# Side-chain replacements in a minibinder against an IS200-like transposase

The target was a transposase IS200-like domain-containing protein from Bacteroidota. Its binding site spanned several strands, a neighbouring helical stretch and the surrounding loops.

Target sequence: MEKIFKERRISQMSLQEVYFWTSTVKDWKLLLKQDKYKEYIIDVMKRQVEKQLITIYCFVIMPNHLHIIWKLNKLNGKEKPHASFNKETAHYFVKDMKKKHPKVLDHFIEKSKERDFRIWQRDPMAILMDSKKKVEQKIDYIHNNPLGAKWNLAKSPEEYQWSSAGFYLAGEKRYSFITDYREYFG

Starting binder sequence: MTKKEKQFLKVLKTGSKQMEENKKKLKELIEKLKKTDSKEEKKEIVKEILLVFANIDNIAQMVKFASLD

Modelled complex:
Amino acid sequence: MEKIFKERRISQMSLQEVYFWTSTVKDWKLLLKQDKYKEYIIDVMKRQVEKQLITIYCFVIMPNHLHIIWKLNKLNGKEKPHASFNKETAHYFVKDMKKKHPKVLDHFIEKSKERDFRIWQRDPMAILMDSKKKVEQKIDYIHNNPLGAKWNLAKSPEEYQWSSAGFYLAGEKRYSFITDYREYFG
Amino acid sequence: MTKKEKQFLKVLKTGSKQMEENKKKLKELIEKLKKTDSKEEKKEIVKEILLVFANIDNIAQMVKFASLD
């Protein structure tokens, strides 16, 4: 029996509040360098917004981690949406790696006898966004994350396809599921 | 403790664990670099070391964000 995702430990996040949220790949692996895995994340974001489980204001998908500014709107059954998010994305990753990259999947084995896999580190960081100024500072940080000497994934924030920067800086419609943070913060 | 203080302590505890993981990885990469003669392999090890410092910078930034909130 396989377990794709371990129980999450982020229970301090309250529904209807806005959080800056960070989830990191196990052992800092650059799993998300592959565009298909970033596409799986985008698909899960889109579906959870469509189900009204979350509202997403800002995001970036980096090769070994992601940042999201979001509001958790309601439970997905008995589960909080951020736990559902990590579980659903991990499911797609493990399914693809079993078919296409079994040696890469071996790096994510948690209990070899039970064949449990863990994609995301246990304790995602969540930081309450309780003012417009705080959220604007974090949005700037998120959109600039791909730049600079250590990542050098883009020369400007809006040129990095895998973030909300294009929505805010260039009026791009690529990610229709993004809600402008000013709808919440004024 | 307030909600914000509990949040900071949890971010700090997680960040401490992540820092220890990256320090361990850095130590391993330094030893690997010392034993490697190939110029091309050295370049790849250096890239991995720089990513460790990128992880460390991110951890520090998350702790800072939790303390300023």

The 69-residue binder faced the site with two helices. Each round applied replacements to the best design so far, called the reference. All structures and outcomes described here were computed predictions and were not verified by experiment. Residues belong to the binder unless labelled as the target's.

## Round 1: K3R+N58D

In helix 1, K3 hydrogen-bonded to target S14 and formed a salt bridge with target E17. In helix 2, N58 hydrogen-bonded to target Y141. With the starting design as the baseline, K3R+N58D raised predicted affinity and became the reference.

R3 kept the salt bridge and hydrogen-bonded to target Y19, while D58 bonded to target H67 and Y141. Arginine's branched donor group and aspartate's carboxylate probably suited these polar partners, although their contributions were not separated.

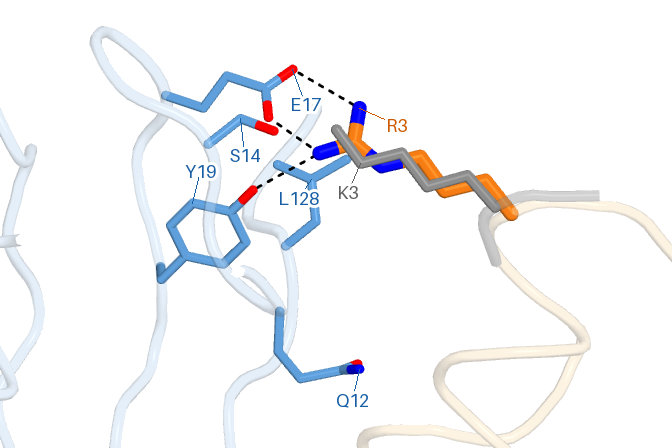
K3R is shown near target S14, E17 and Y19, with the old side chain gray, the new one orange and target residues blue. Only one of the repeated predictions is pictured each time, with dashes for its possible hydrogen bonds; the text counts only contacts that most of the models share.

## Round 2: K10L+E21N+A66L

K10 and E21 in helix 1 lay against target Q12 and W28, respectively, and A66 in helix 2 against target I127. All told, the variant was predicted to bind far more weakly and was discarded.

It could not be placed reliably on the target, leaving the cause unresolved.

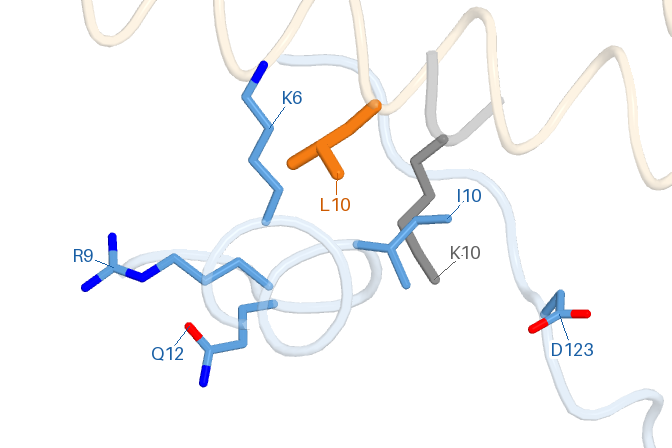
K10L is shown with target R9, I10 and Q12.

## Round 3: K10R+V11I+L51F

K10 touched target Q12, V11 touched target M125, and L51 in helix 2 rested on target L30 and W151. The variant was expected to show weaker binding than the reference, which was retained.

R10 only grazed target Q12, I11 additionally reached target I127, and F51 kept leucine's partners. A54 lost target W151, suggesting that the larger hydrophobic residues disturbed the fit.

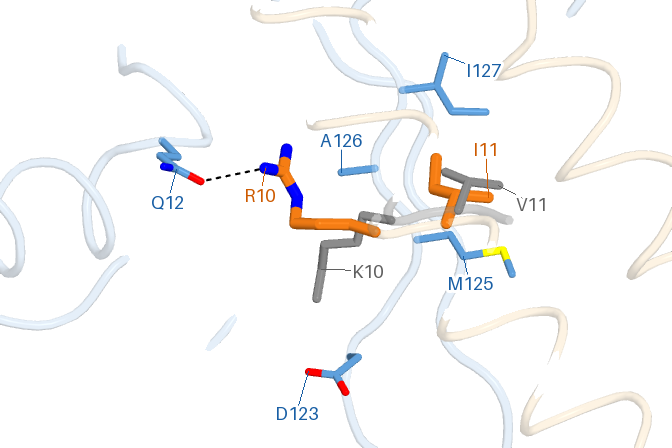
K10R+V11I is shown with target Q12, M125 and I127.

## Round 4: K4H+D58L+F65W

K4 paired with target D130, close to the like-charged target K134. D58 bonded to target H67 and Y141, and F65 in helix 2 contacted target F20, K138 and Y141. Applied to this binder, the replacements were predicted to be detrimental and were dropped.

H4 made no stable contact, and L58 touched target H67 without hydrogen bonding. W65 added target I127, but D57 and M62 lost some packing. The missing polar interactions plausibly outweighed any benefit from the larger ring.

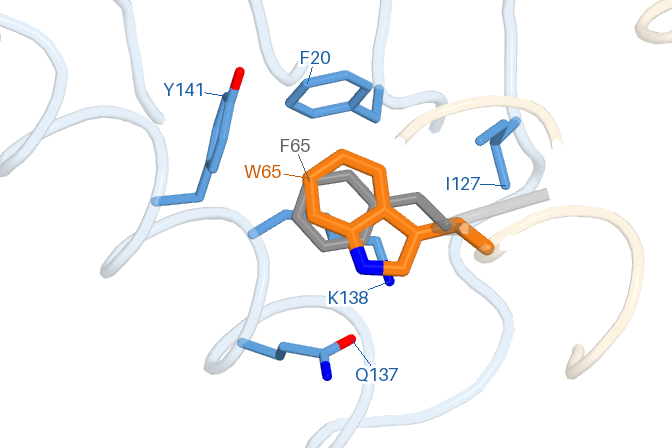
F65W is shown with target F20, I127, K138 and Y141.

## Round 5: Q7G+E21W+A54W

Q7 in helix 1 touched target I127 and hydrogen-bonded to the backbone of target L128. E21 contacted target W28, and A54 contacted target K150 and W151. Predicted affinity stayed about level, and the reference was unchanged.

G7 disengaged, whereas W21 kept target W28 and bonded to target D27. The W54 backbone bonded to target K150, which also formed a salt bridge with D58. N55 switched its hydrogen bond from target N64 to target W28, and positions 51 and 54 lost target W151. Gains and losses may have cancelled.

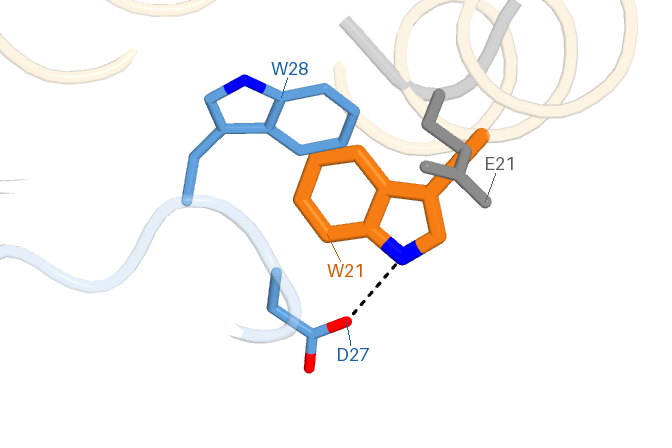
E21W is shown with target D27 and W28.

## Round 6: V11Y+A54I+D57V

V11 rested on target M125 and A54 on target K150 and W151, while D57 in helix 2 formed a salt bridge with target K150. Relative to the reference, these replacements sharply lowered predicted affinity and were rejected.

No dependable binding geometry emerged. Valine could not preserve the salt bridge, and tyrosine may have crowded the target strand.

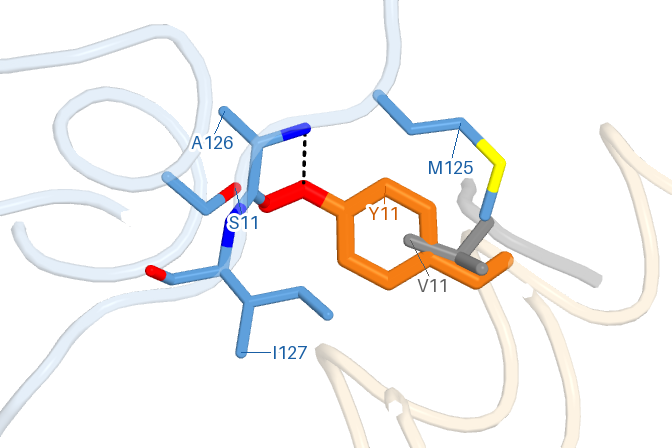
V11Y is shown with target M125, A126 and I127.

## Round 7: D58E+F65N

D58 bonded to target H67 and Y141, and F65 lay against target F20, K138 and Y141. Overall, the variant was modelled as binding more weakly and was set aside.

E58 kept those bonds and added one to target N145, but N65 and M62 lost target Y141, and other packing shifted. Removing the aromatic ring or accommodating the longer acid probably cost more than the new bond supplied.

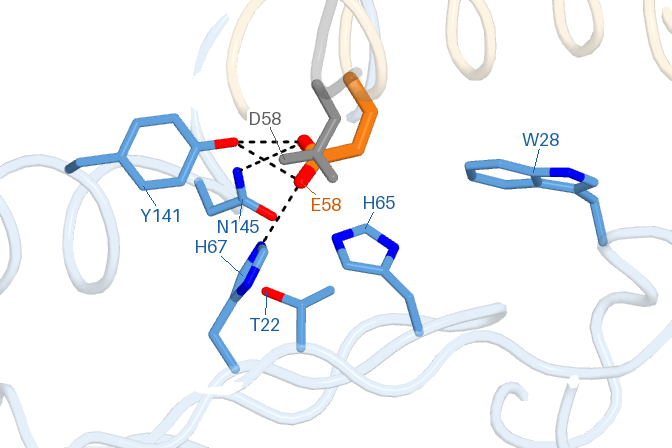
D58E is shown with target H65, H67, Y141 and N145.

## Round 8: R3W+N55W+Q61F

R3 engaged target E17 and Y19. In helix 2, N55 touched target W28 and bonded to target N64, while Q61 lay on target Y141. Much weaker binding was expected of this variant, so the reference stood.

Its position on the target was uncertain. The bulky aromatic residues may have both removed polar bonds and caused crowding.

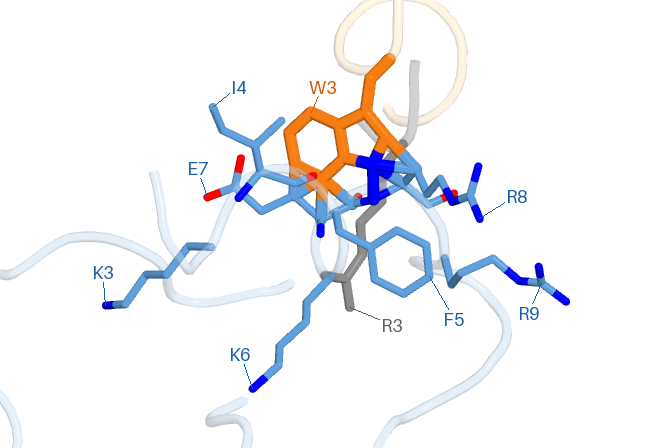
R3W is shown with target F5, K6, E7 and R8.

## Round 9: D58W+I59L+F65S

D58 bonded to target H67 and Y141, neighbouring I59 brushed target W28, and F65 contacted target F20, K138 and Y141. The combination was predicted to be highly detrimental to binding and was not kept.

Contacts could not be assigned reliably. Losing the carboxylate and the phenyl ring together was a plausible cause, consistent with rounds 4 and 7.

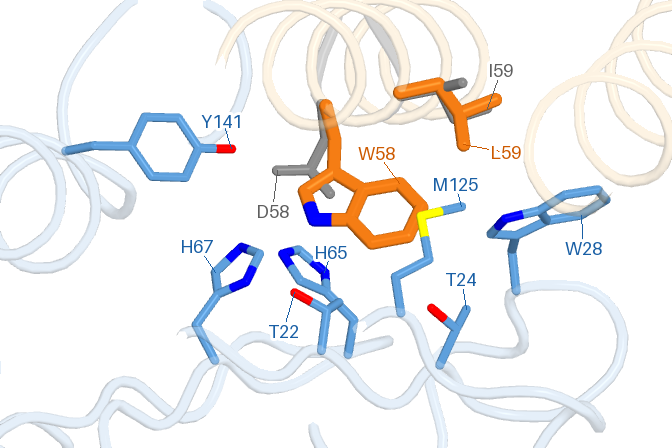
D58W+I59L is shown with target W28, H67 and Y141.

## Round 10: R3Y+N22I+D58L

R3 engaged target E17 and Y19, N22 in helix 1 skimmed target W28, and D58 bonded to target H67 and Y141. Computed affinity went down, leaving the reference in place.

Y3 lay against target I10 and L128, I22 against target W28, and L58 against target H65. K10 lost target Q12, and A54 lost target W151. Hydrophobic packing apparently did not compensate for the polar bonds removed.

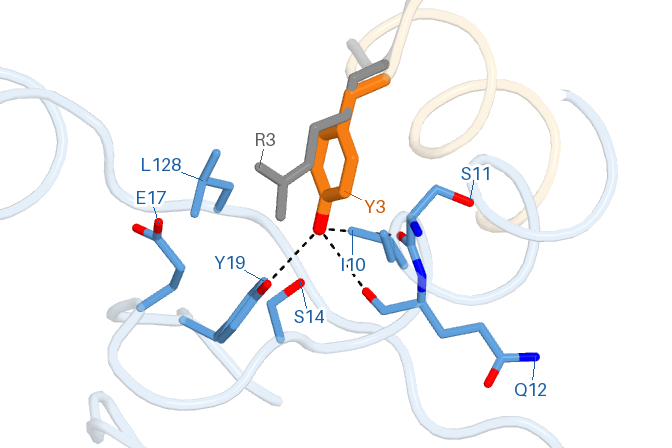
R3Y is shown with target I10, E17, Y19 and L128.

## Round 11: K10H+N22V+M62E

K10 touched target Q12, N22 grazed target W28, and M62 in helix 2 sat among target F20, H67, M125 and Y141. Against the reference, the replacements greatly lowered predicted affinity and were discarded.

The modelled complex was unreliable. Placing a charge in methionine's largely hydrophobic surroundings was a likely cause, but this was not tested alone.

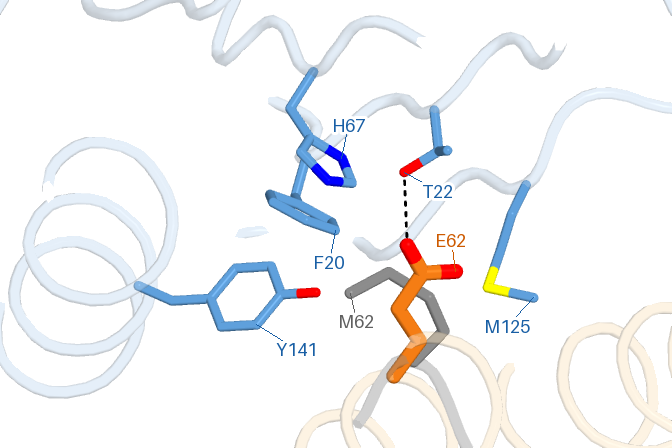
M62E is shown with target F20, H67, M125 and Y141.

## Round 12: T14R+Q18V

In helix 1, T14 contacted target M125, while Q18 touched target W28 and hydrogen-bonded to target Q121. All told, the variant was predicted to bind far more weakly and was dropped.

No well-defined arrangement was obtained. Arginine may have been too large for its position, and valine could not reproduce glutamine's hydrogen bond.

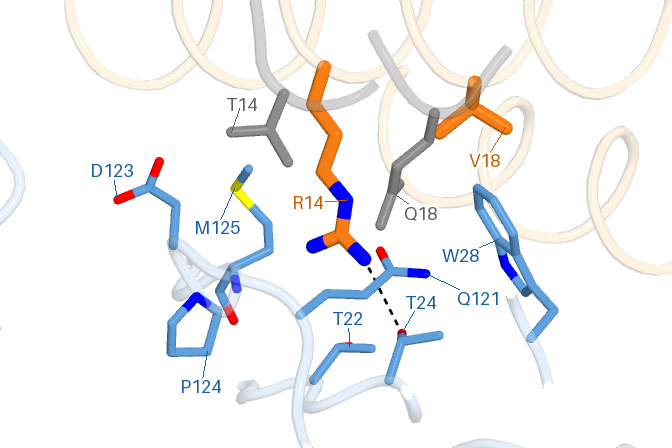
T14R+Q18V is shown with target W28, Q121 and M125.

## Round 13: E21Q+E48A+F53Q

E21 rested on target W28, whereas E48 and F53 in helix 2 had no persistent target contact. The variant was expected to bind more strongly than the reference and replaced it.

Q21 kept target W28, A48 remained unengaged, and Q53 reached target K150. K10 and D57 stopped packing against target Q12 and K150, respectively. These contacts did not clearly explain the gain.

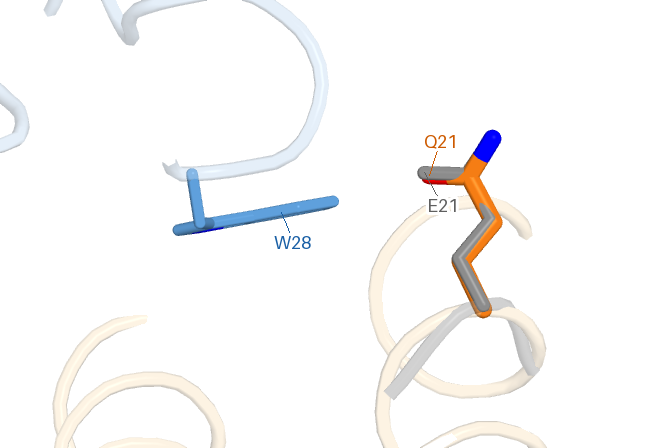
E21Q is shown with target W28.

## Round 14: K10R+Q61M+L68E

Q61 lay on target Y141, while neither K10 nor L68, in the terminal loop, steadily touched the target. Applied to the new reference, the replacements were predicted to benefit binding and were carried forward.

R10 contacted target Q12, M61 kept target Y141, and E68 formed a salt bridge with target K138. The D69 backbone also bonded to target K134. These interactions with the lysines probably helped; the role of K10R, also present in round 3, remained uncertain.

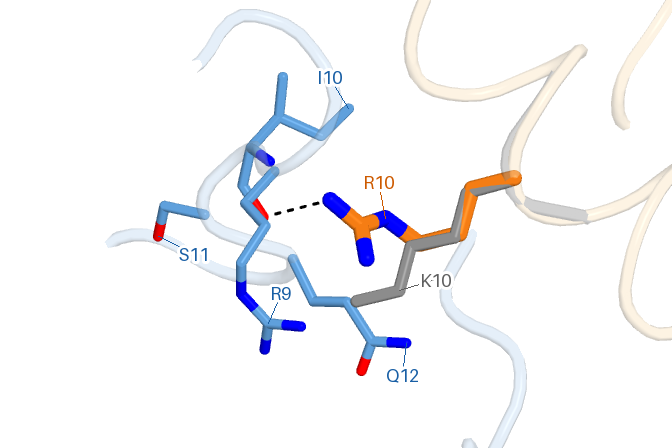
K10R is shown with target I10, S11 and Q12.

## Round 15: R3K+R10E+E68F

R3 engaged target S14, E17 and Y19, R10 touched target Q12, and E68 paired with target K138. Predicted affinity fell, and the reference was retained.

K3 kept target S14 and E17 but lost target Y19, E10 scarcely reached target Q12, and F68 had no lasting contact. The decline probably reflected the removal of interactions gained in rounds 1 and 14.

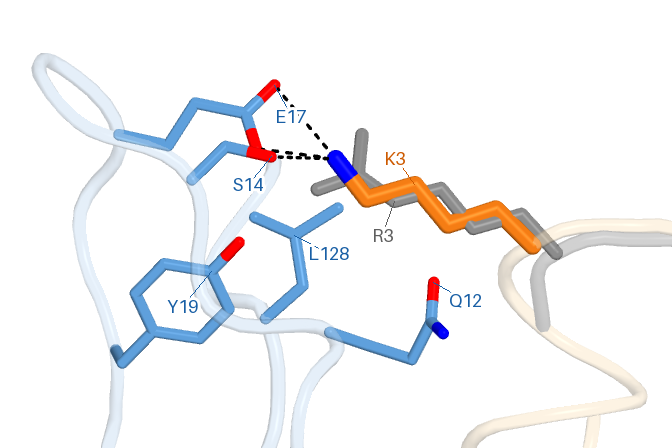
R3K is shown with target S14, E17 and Y19.

## Final design and target preferences

The best design came from round 14 and carried K3R+K10R+E21Q+E48A+F53Q+N58D+Q61M+L68E. It was predicted to bind far better than the starting design, with a confidently modelled interface.

Final binder sequence: MTRKEKQFLRVLKTGSKQMEQNKKKLKELIEKLKKTDSKEEKKEIVKAILLVQANIDDIAMMVKFASED

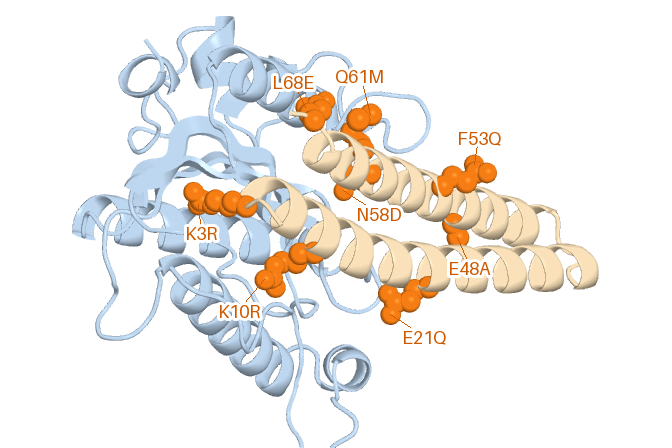
The final complex is shown with the target pale blue, the binder pale orange and side chains differing from the start as orange spheres.

The predictions favored a hydrophobic patch flanked by well-matched polar groups, although no replacement was tested alone. Methionine at 62 and phenylalanine at 65 covered target F20 and Y141. Compact V11 and T14 met target M125, while L51 and A54 met target W151.

The favored polar residues were arginine at 3 for target S14, E17 and Y19, aspartate at 58 for target H67 and Y141, and acids at 57 and 68 for target K150 and K138, respectively. The amides Q18 and N55 lay against target W28 while hydrogen-bonding nearby.

The predictions disfavored combinations that put hydrophobic residues at these polar positions, a charge at 62, a small polar residue at 65, or extra bulk at 11 or 14. Variants that added packing while giving up the polar bonds at 3 or 58 were predicted to bind more weakly.